User: The target is methylglyoxal synthase from Methanosarcinales: MFYEQDLNIKCDQICMGELTVKIHIALVVQEGMKDNLQKLVNEHKTVLSNNYIVSTKGTADYLHENTEIIVTEIVNSGQEGGDISIANMLLEGDIDVAIFLLNPIRYFPHCQDAYALMRVCNFKNIPLAMNMKTAGLILSNISRES

The starting minibinder is: SEEERIERLVRRLERILSEAAEVTIEVDRESGLVEVELVARDPDGRILLREVPSVYIRYLEVFAENAEEKRDRFRRRAERARQ

Predicted structure:
């Protein structure tokens, strides 16, 4: 009896959703970054479609209206800072990758929640992108490893 | 029908999440959102933890896909808040 070393099995048609380990990607954009979000989605549709997406309401509204990306959970729809809710998910190990597209034109000190997210990602050693180039590198890496 | 499917998904979510939380699920047809309120209380009835994750109605099935994970997440946070 001869074994094939290439593992080309007829079982390639196994249900992808049930056999693929999905990760949780936090995807949030600040006001003014929606065009950048659209570009990111266009370039990385497959990885974003194959994983769980957690976002704030504003980001989810945009993705719902303008893309095919499914936001699988919208955090605290406006009662608390969504960034704080995402920080708690990061601390608990519920998010594997964080993408926070920050608007570089806004210098207001309202960035305390973003600083909290940055500190948590560093503490938990979670990949964090705060700009388009970094987000693209991270998403491309996820695609190659899956 | 779509209404029956939504009701079935809501009841499944309520069943799973109620193992860890007081659950209130509201389907808002005008906004197109489903809001899932999860509450844990201390013995005095004070709210110890309250979270309101949400999802668009047409993606409710995807939201419910990992309902057990959402239950366990809330349970851990509620337990930590009691300490």
């Amino acid at each position: 009896m001869f074994y094939e070393q290439d593992l080309n099995i007829k079982c390639d048609q196994i249900c992808m959703g049930e056999l693929t380990v999905k990760i949780h990607i936090a995807l949030v954009v600040q006001e003014g970054m929606k065009d950048n979000l659209q570009k990111l989605v266009n370039e990385h549709k497959t990885v974003l479609s194959n994983n769980y997406i957690v976002s704030t309401k504003g980001t989810a509204d945009y993705l719902h209206e303008n893309t095919e990306i499914i936001v699988t959970e919208i955090v605290n729809s406006g009662q608390e800072g969504g960034d704080i809710s995402i920080a708690n998910m990061l601390l608990e190990g519920d998010i594997d990758v964080a993408i926070f597209l920050l608007n570089p034109i806004r210098y207001f000190p309202h960035c305390q929640d973003a600083y909290a997210l940055m500190r948590v990602c560093n503490f938990k050693n979670i990949p964090l992108a705060m700009n388009m180039k970094t987000a693209g590198l991270i998403l491309s890496n996820i695609s190659r490893e899956s | 029908s779509e209404e029956e499917r939504i009701e079935r998904l809501v009841r499944r979510l309520e069943r799973i999440l109620s193992e860890a939380a007081e659950v209130t699920i509201e389907v808002d047809r005008e906004s197109g959102l489903v809001e899932v309120e999860l509450v844990a209380r201390d013995p005095d009835g004070r709210i110890l933890l309250r979270e309101v994750p949400s999802v668009y109605i047409r993606y409710l099935e995807v939201f419910a896909e990992n309902a057990e994970e959402k239950r366990d997440r809330f349970r851990r946070r509620a337990e930590r808040a009691r300490q």

Model: All structures and binding outcomes here are predictions, with no experimental measurements behind them.

User: The first round is F63E, in the binder's second helix, where Phe63 rests against target Glu73. Is this variant a stronger binder than the start?

Model: No, it is predicted to be far weaker, so Phe63 stays. No reliable binding arrangement emerges. A negative charge beside target Glu73 probably brings repulsion where the ring offers packing.

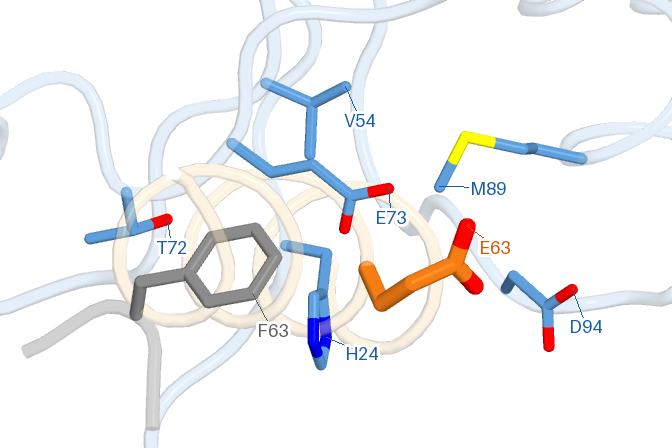
F63E on the earlier pose, with the old side chain gray, the new one orange, and target residues including Glu73 and Met89 blue. Throughout, dashed lines are the polar contacts of just the one model drawn; the text goes by what most predictions agree on, which may be fewer bonds.

User: Binder loop residue Tyr59 touches target His64 and Ile70. Rate Y59N: helps, hurts, or neutral?

Model: It helps predicted binding and becomes the running best. Asn59 keeps only the contact with target Ile70. A smaller side chain may suit this loop, though the contacts alone don't explain the gain.

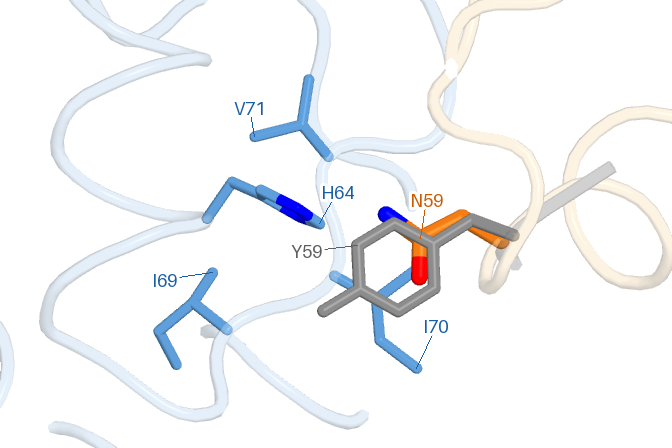
Y59N near target His64 and Ile70.

User: In the binder, Leu49 has no lasting target contact, Pro53 touches target Glu73, and Lys70 forms a salt bridge with it. L49A/P53M/K70I would impair recognition. True?

Model: Not true; predicted recognition improves, and all three swaps carry forward. Ala49 stays out of contact, Met53 lies against target Glu73, and binder Ile70 grazes target Tyr52. Binder Val52 loses its backbone hydrogen bond to target Asn76, and binder Val62 loses some packing. These contacts don't account for the gain, and no single swap can take credit.

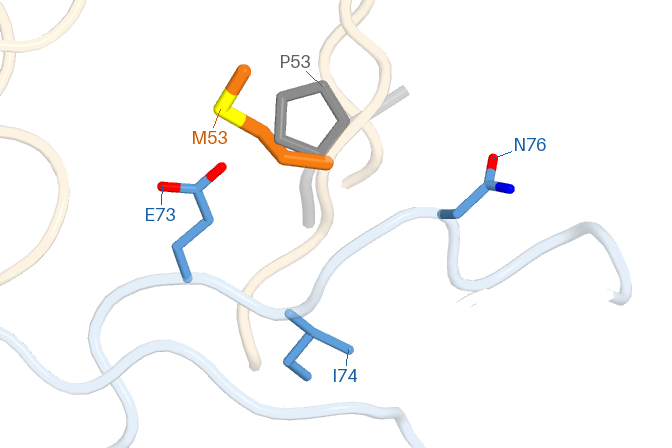
P53M beside target Glu73, Ile74 and Asn76.

User: Tyr56, on the binder's third strand, hydrogen-bonds to target Asp61 and nestles against it, His64 and Ile74. Does the Y56R variant hold on more tightly?

Model: Seemingly not; its modelled grip loosens sharply, leaving no credible docked structure. Arginine could in principle pair with Asp61, but this patch probably needs tyrosine's flat ring and hydroxyl.

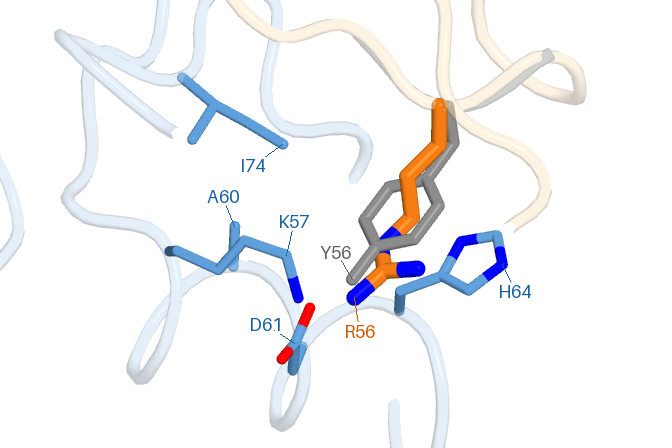
Y56R on the earlier pose, among target Asp61, His64 and Ile74.

User: Glu68, in the binder's second helix, makes no steady target contact. Is the E68R variant stronger than the running best?

Model: No, it is predicted to be about equivalent, and Glu68 stays. Arg68 also finds no partner, which may be why the charge reversal is tolerated.

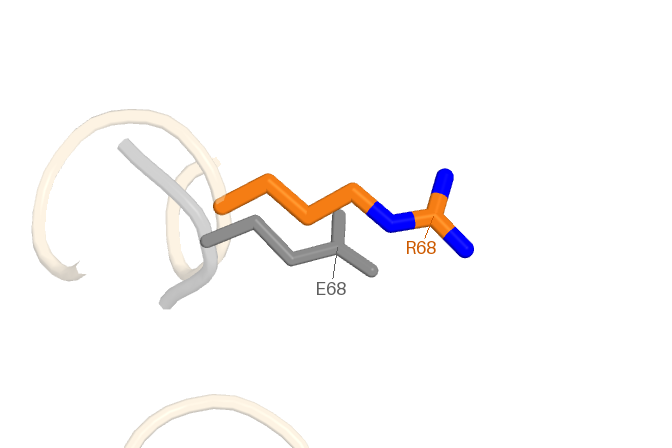
E68R, with no target residue near enough to show.

User: Binder Tyr56 contacts target Asp61, His64 and Ile74, while binder loop residue Arg58 leans on and hydrogen-bonds to that histidine. Does Y56R/R58H help, hurt, or make no difference?

Model: It hurts badly in the prediction, and the binder cannot be placed with confidence. Y56R does that alone, so the effect of R58H is unclear.

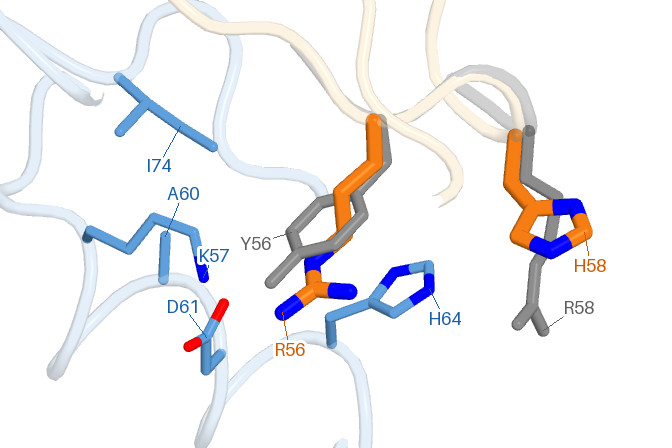
Y56R/R58H on the earlier pose, near target Asp61 and His64.

User: Glu51, on the binder's third strand, sits near target Asp94, while Ala64 in its second helix has no steady contact. E51D/A64V would impair recognition. True?

Model: Not true; computed recognition improves, making this the running best. Neither new residue keeps a target contact, but binder Arg80 gains packing against target Glu92. The shorter Asp51 may ease repulsion from Asp94, though Val64 could also contribute.

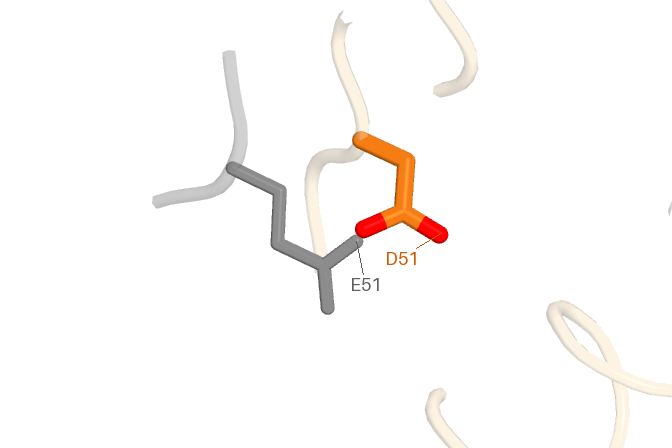
E51D, with no target residue close enough to draw.

User: On the binder's second helix, Glu69 hydrogen-bonds to target His24 and Arg76 pairs with target Asp94. Does the E69S/R76D variant hold on more tightly?

Model: Seemingly not; its predicted grip is much looser. Ser69 only brushes His24, and Asp76 has no partner. Other contacts come and go, but losing both the hydrogen bond and the salt bridge is the likely cost.

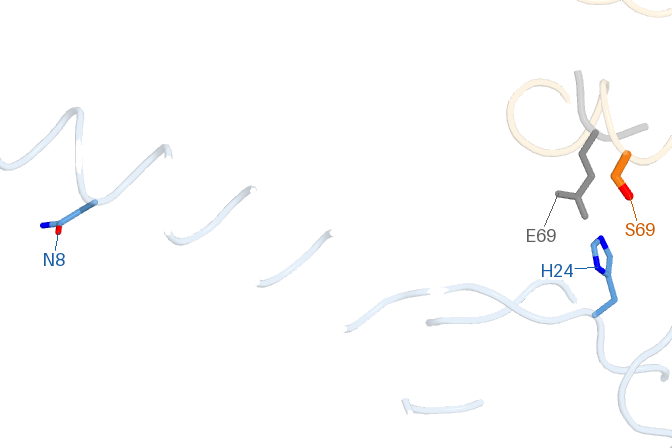
E69S near target Asn8 and His24.

User: Binder Arg73, on the same helix, forms a salt bridge with target Glu73 and touches target Asp94. Is the R73E variant stronger than the running best?

Model: No, it is predicted to be far weaker, with no dependable placement. Glutamate removes the bridge and is probably repelled by both target acids.

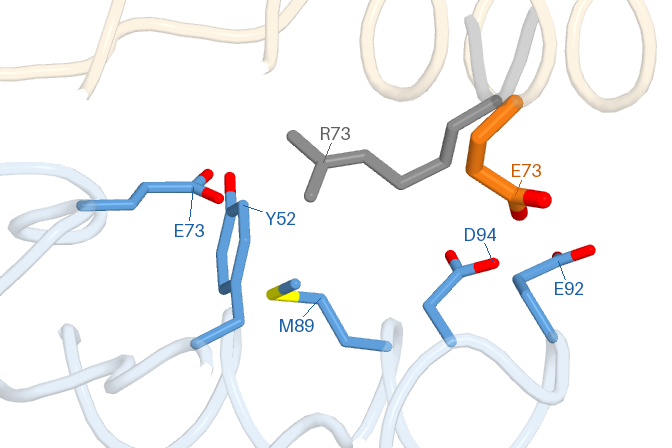
R73E on the earlier pose, with target Glu73, Glu92 and Asp94.

User: Further along, binder Arg80 lies against target Glu92 in a salt bridge. Rate R80E: helps, hurts, or neutral?

Model: It greatly hurts predicted binding. Glu80 sits close to Glu92, so attraction presumably turns into repulsion, which new packing elsewhere fails to offset.

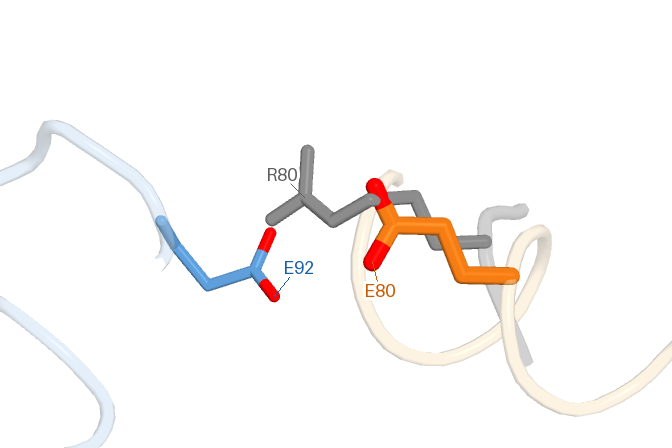
R80E beside target Glu92.

User: Binder Glu35, on the second strand, has no steady contact; Arg58 engages target His64, and Arg73 target Glu73 and Asp94. E35D/R58E/R73K would impair recognition. True?

Model: True, predicted recognition is severely impaired. Asp35 skims target Asn76, Glu58 touches His64 without the hydrogen bond, and Lys73 turns to target His24. Binder Arg76 also loses its bridge to Asp94. Positive charge alone may not suffice at binder position 73, but the swaps aren't separated.

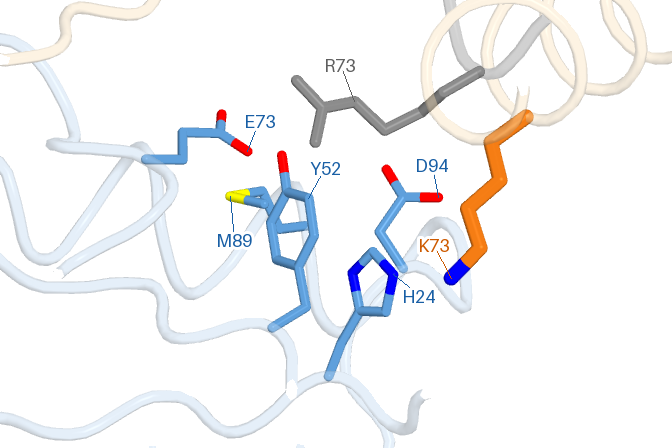
R73K among target His24, Glu73 and Asp94.

User: Binder Met53 touches target Glu73, Val55 grazes target Val71, Thr72 and Ile74, and binder Ile70 brushes target Tyr52. Does the M53K/V55Q/I70H variant hold on more tightly?

Model: Seemingly not; its computed grip loosens greatly. Lys53 bridges to Glu73, Gln55 hydrogen-bonds to the backbone of Val71 and Thr72, and His70 still just reaches Tyr52. However, the binder shifts, bringing its Asp51 near target Glu73 and parting its Arg76 from target Asp94, which may outweigh the new bonds.

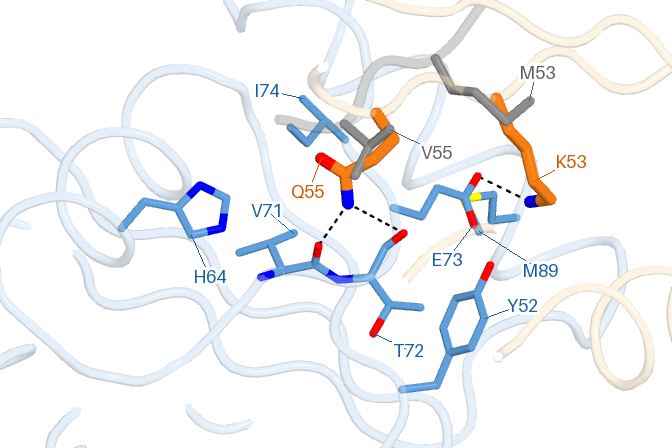
M53K/V55Q alongside target Val71, Thr72 and Glu73.

User: Binder Asn59 rests on target Ile70. Is the N59Y variant stronger than the running best?

Model: No, it is predicted to be weaker, consistent with the second round. Tyr59 keeps that contact and adds packing and a hydrogen bond to target His64, so extra contacts need not mean a better design.

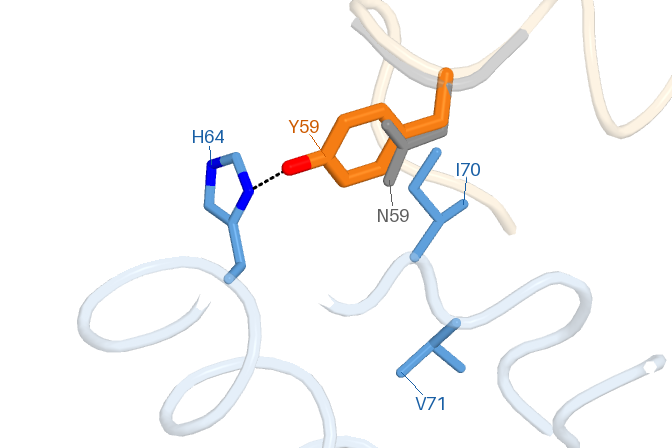
N59Y near target His64 and Ile70.

User: Binder Glu69 hydrogen-bonds to target His24, while Arg75 on the same helix has no lasting contact. Rate E69Q/R75N: helps, hurts, or neutral?

Model: It hurts predicted binding. Gln69 keeps the hydrogen bond and Asn75 stays out of contact. The lost charge at 69 may matter, or asparagine may weaken the helix; the contacts don't settle it.

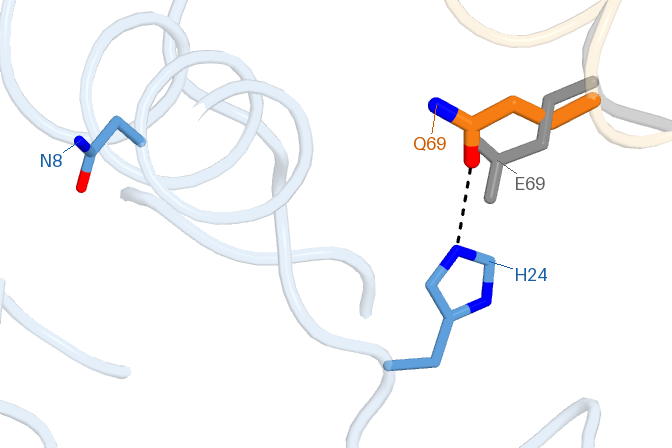
E69Q with target Asn8 and His24.

User: Binder Glu69 bonds to target His24, whereas its helix neighbours Asp72 and Arg75 lack steady contacts. E69S/D72A/R75M would impair recognition. True?

Model: True, modelled recognition is impaired. None of the new residues holds the target. The binder shifts, moving its Arg58 from target His64 to target Ile70. Losing the His24 bond plausibly contributes, although Glu69 is never changed alone.

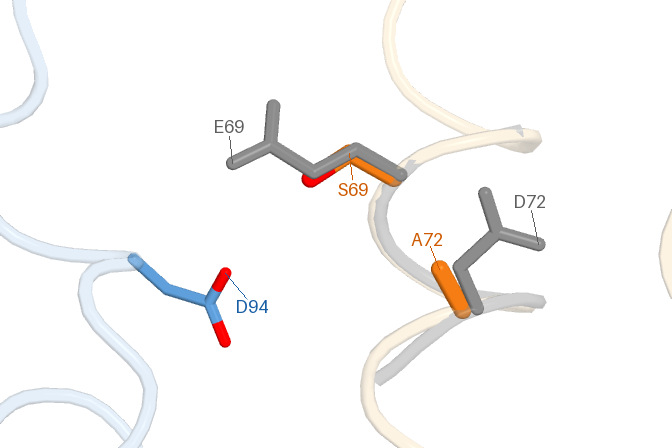
E69S/D72A with target Asp94, the old binder overlaid on the new pose.

User: Binder Tyr56 contacts target Ala60, Asp61, His64 and Ile74; binder Glu68 has no partner, and Arg73 engages target Glu73 and Asp94. Does the Y56H/E68K/R73Q variant hold on more tightly?

Model: Seemingly not; its predicted grip is far looser, with no trustworthy complex. Since position 68 tolerates arginine, the smaller ring at 56 and the lost charge at 73 are the likelier causes.

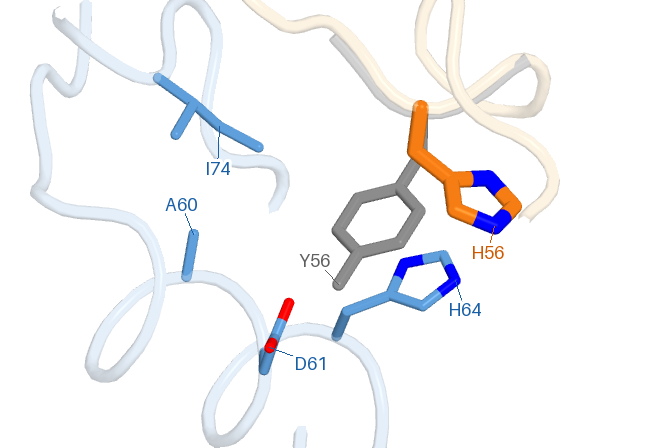
Y56H on the earlier pose, among target Ala60, Asp61, His64 and Ile74.

User: Which design is best overall?

Model: The one carrying L49A/E51D/P53M/Y59N/A64V/K70I, which is predicted to bind far better than the start and has a confidently modelled interface.

Its sequence is: SEEERIERLVRRLERILSEAAEVTIEVDRESGLVEVELVARDPDGRILARDVMSVYIRNLEVFVENAEEIRDRFRRRAERARQ

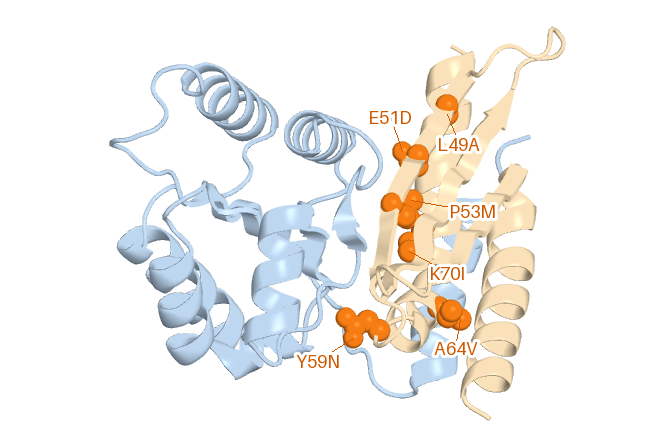
The final complex, with the target pale blue, the binder pale orange, and side chains changed from the start as orange spheres.

User: What does this target want from a binder?

Model: The predictions favor a strand whose Val52 and Ser54 make backbone hydrogen bonds with target Asn76 and Ile74, followed by a tyrosine at 56 that fits among target Ala60, Asp61, His64 and Ile74. In the binder's loop, they favor asparagine over tyrosine at 59 and, less certainly, Arg58 against target His64.

Along the binder's second helix, Val62 and Asn66 supply packing, and glutamate appears preferred at 69, facing target His24. Arginines at 73, 76 and 80 match target Glu73, Asp94 and Glu92, with single swaps supporting 73 and 80.

The predictions disfavor acids facing that acidic surface, including in place of binder Phe63, as well as arginine at 56 and new polar bonds that come at the price of displacing the binder.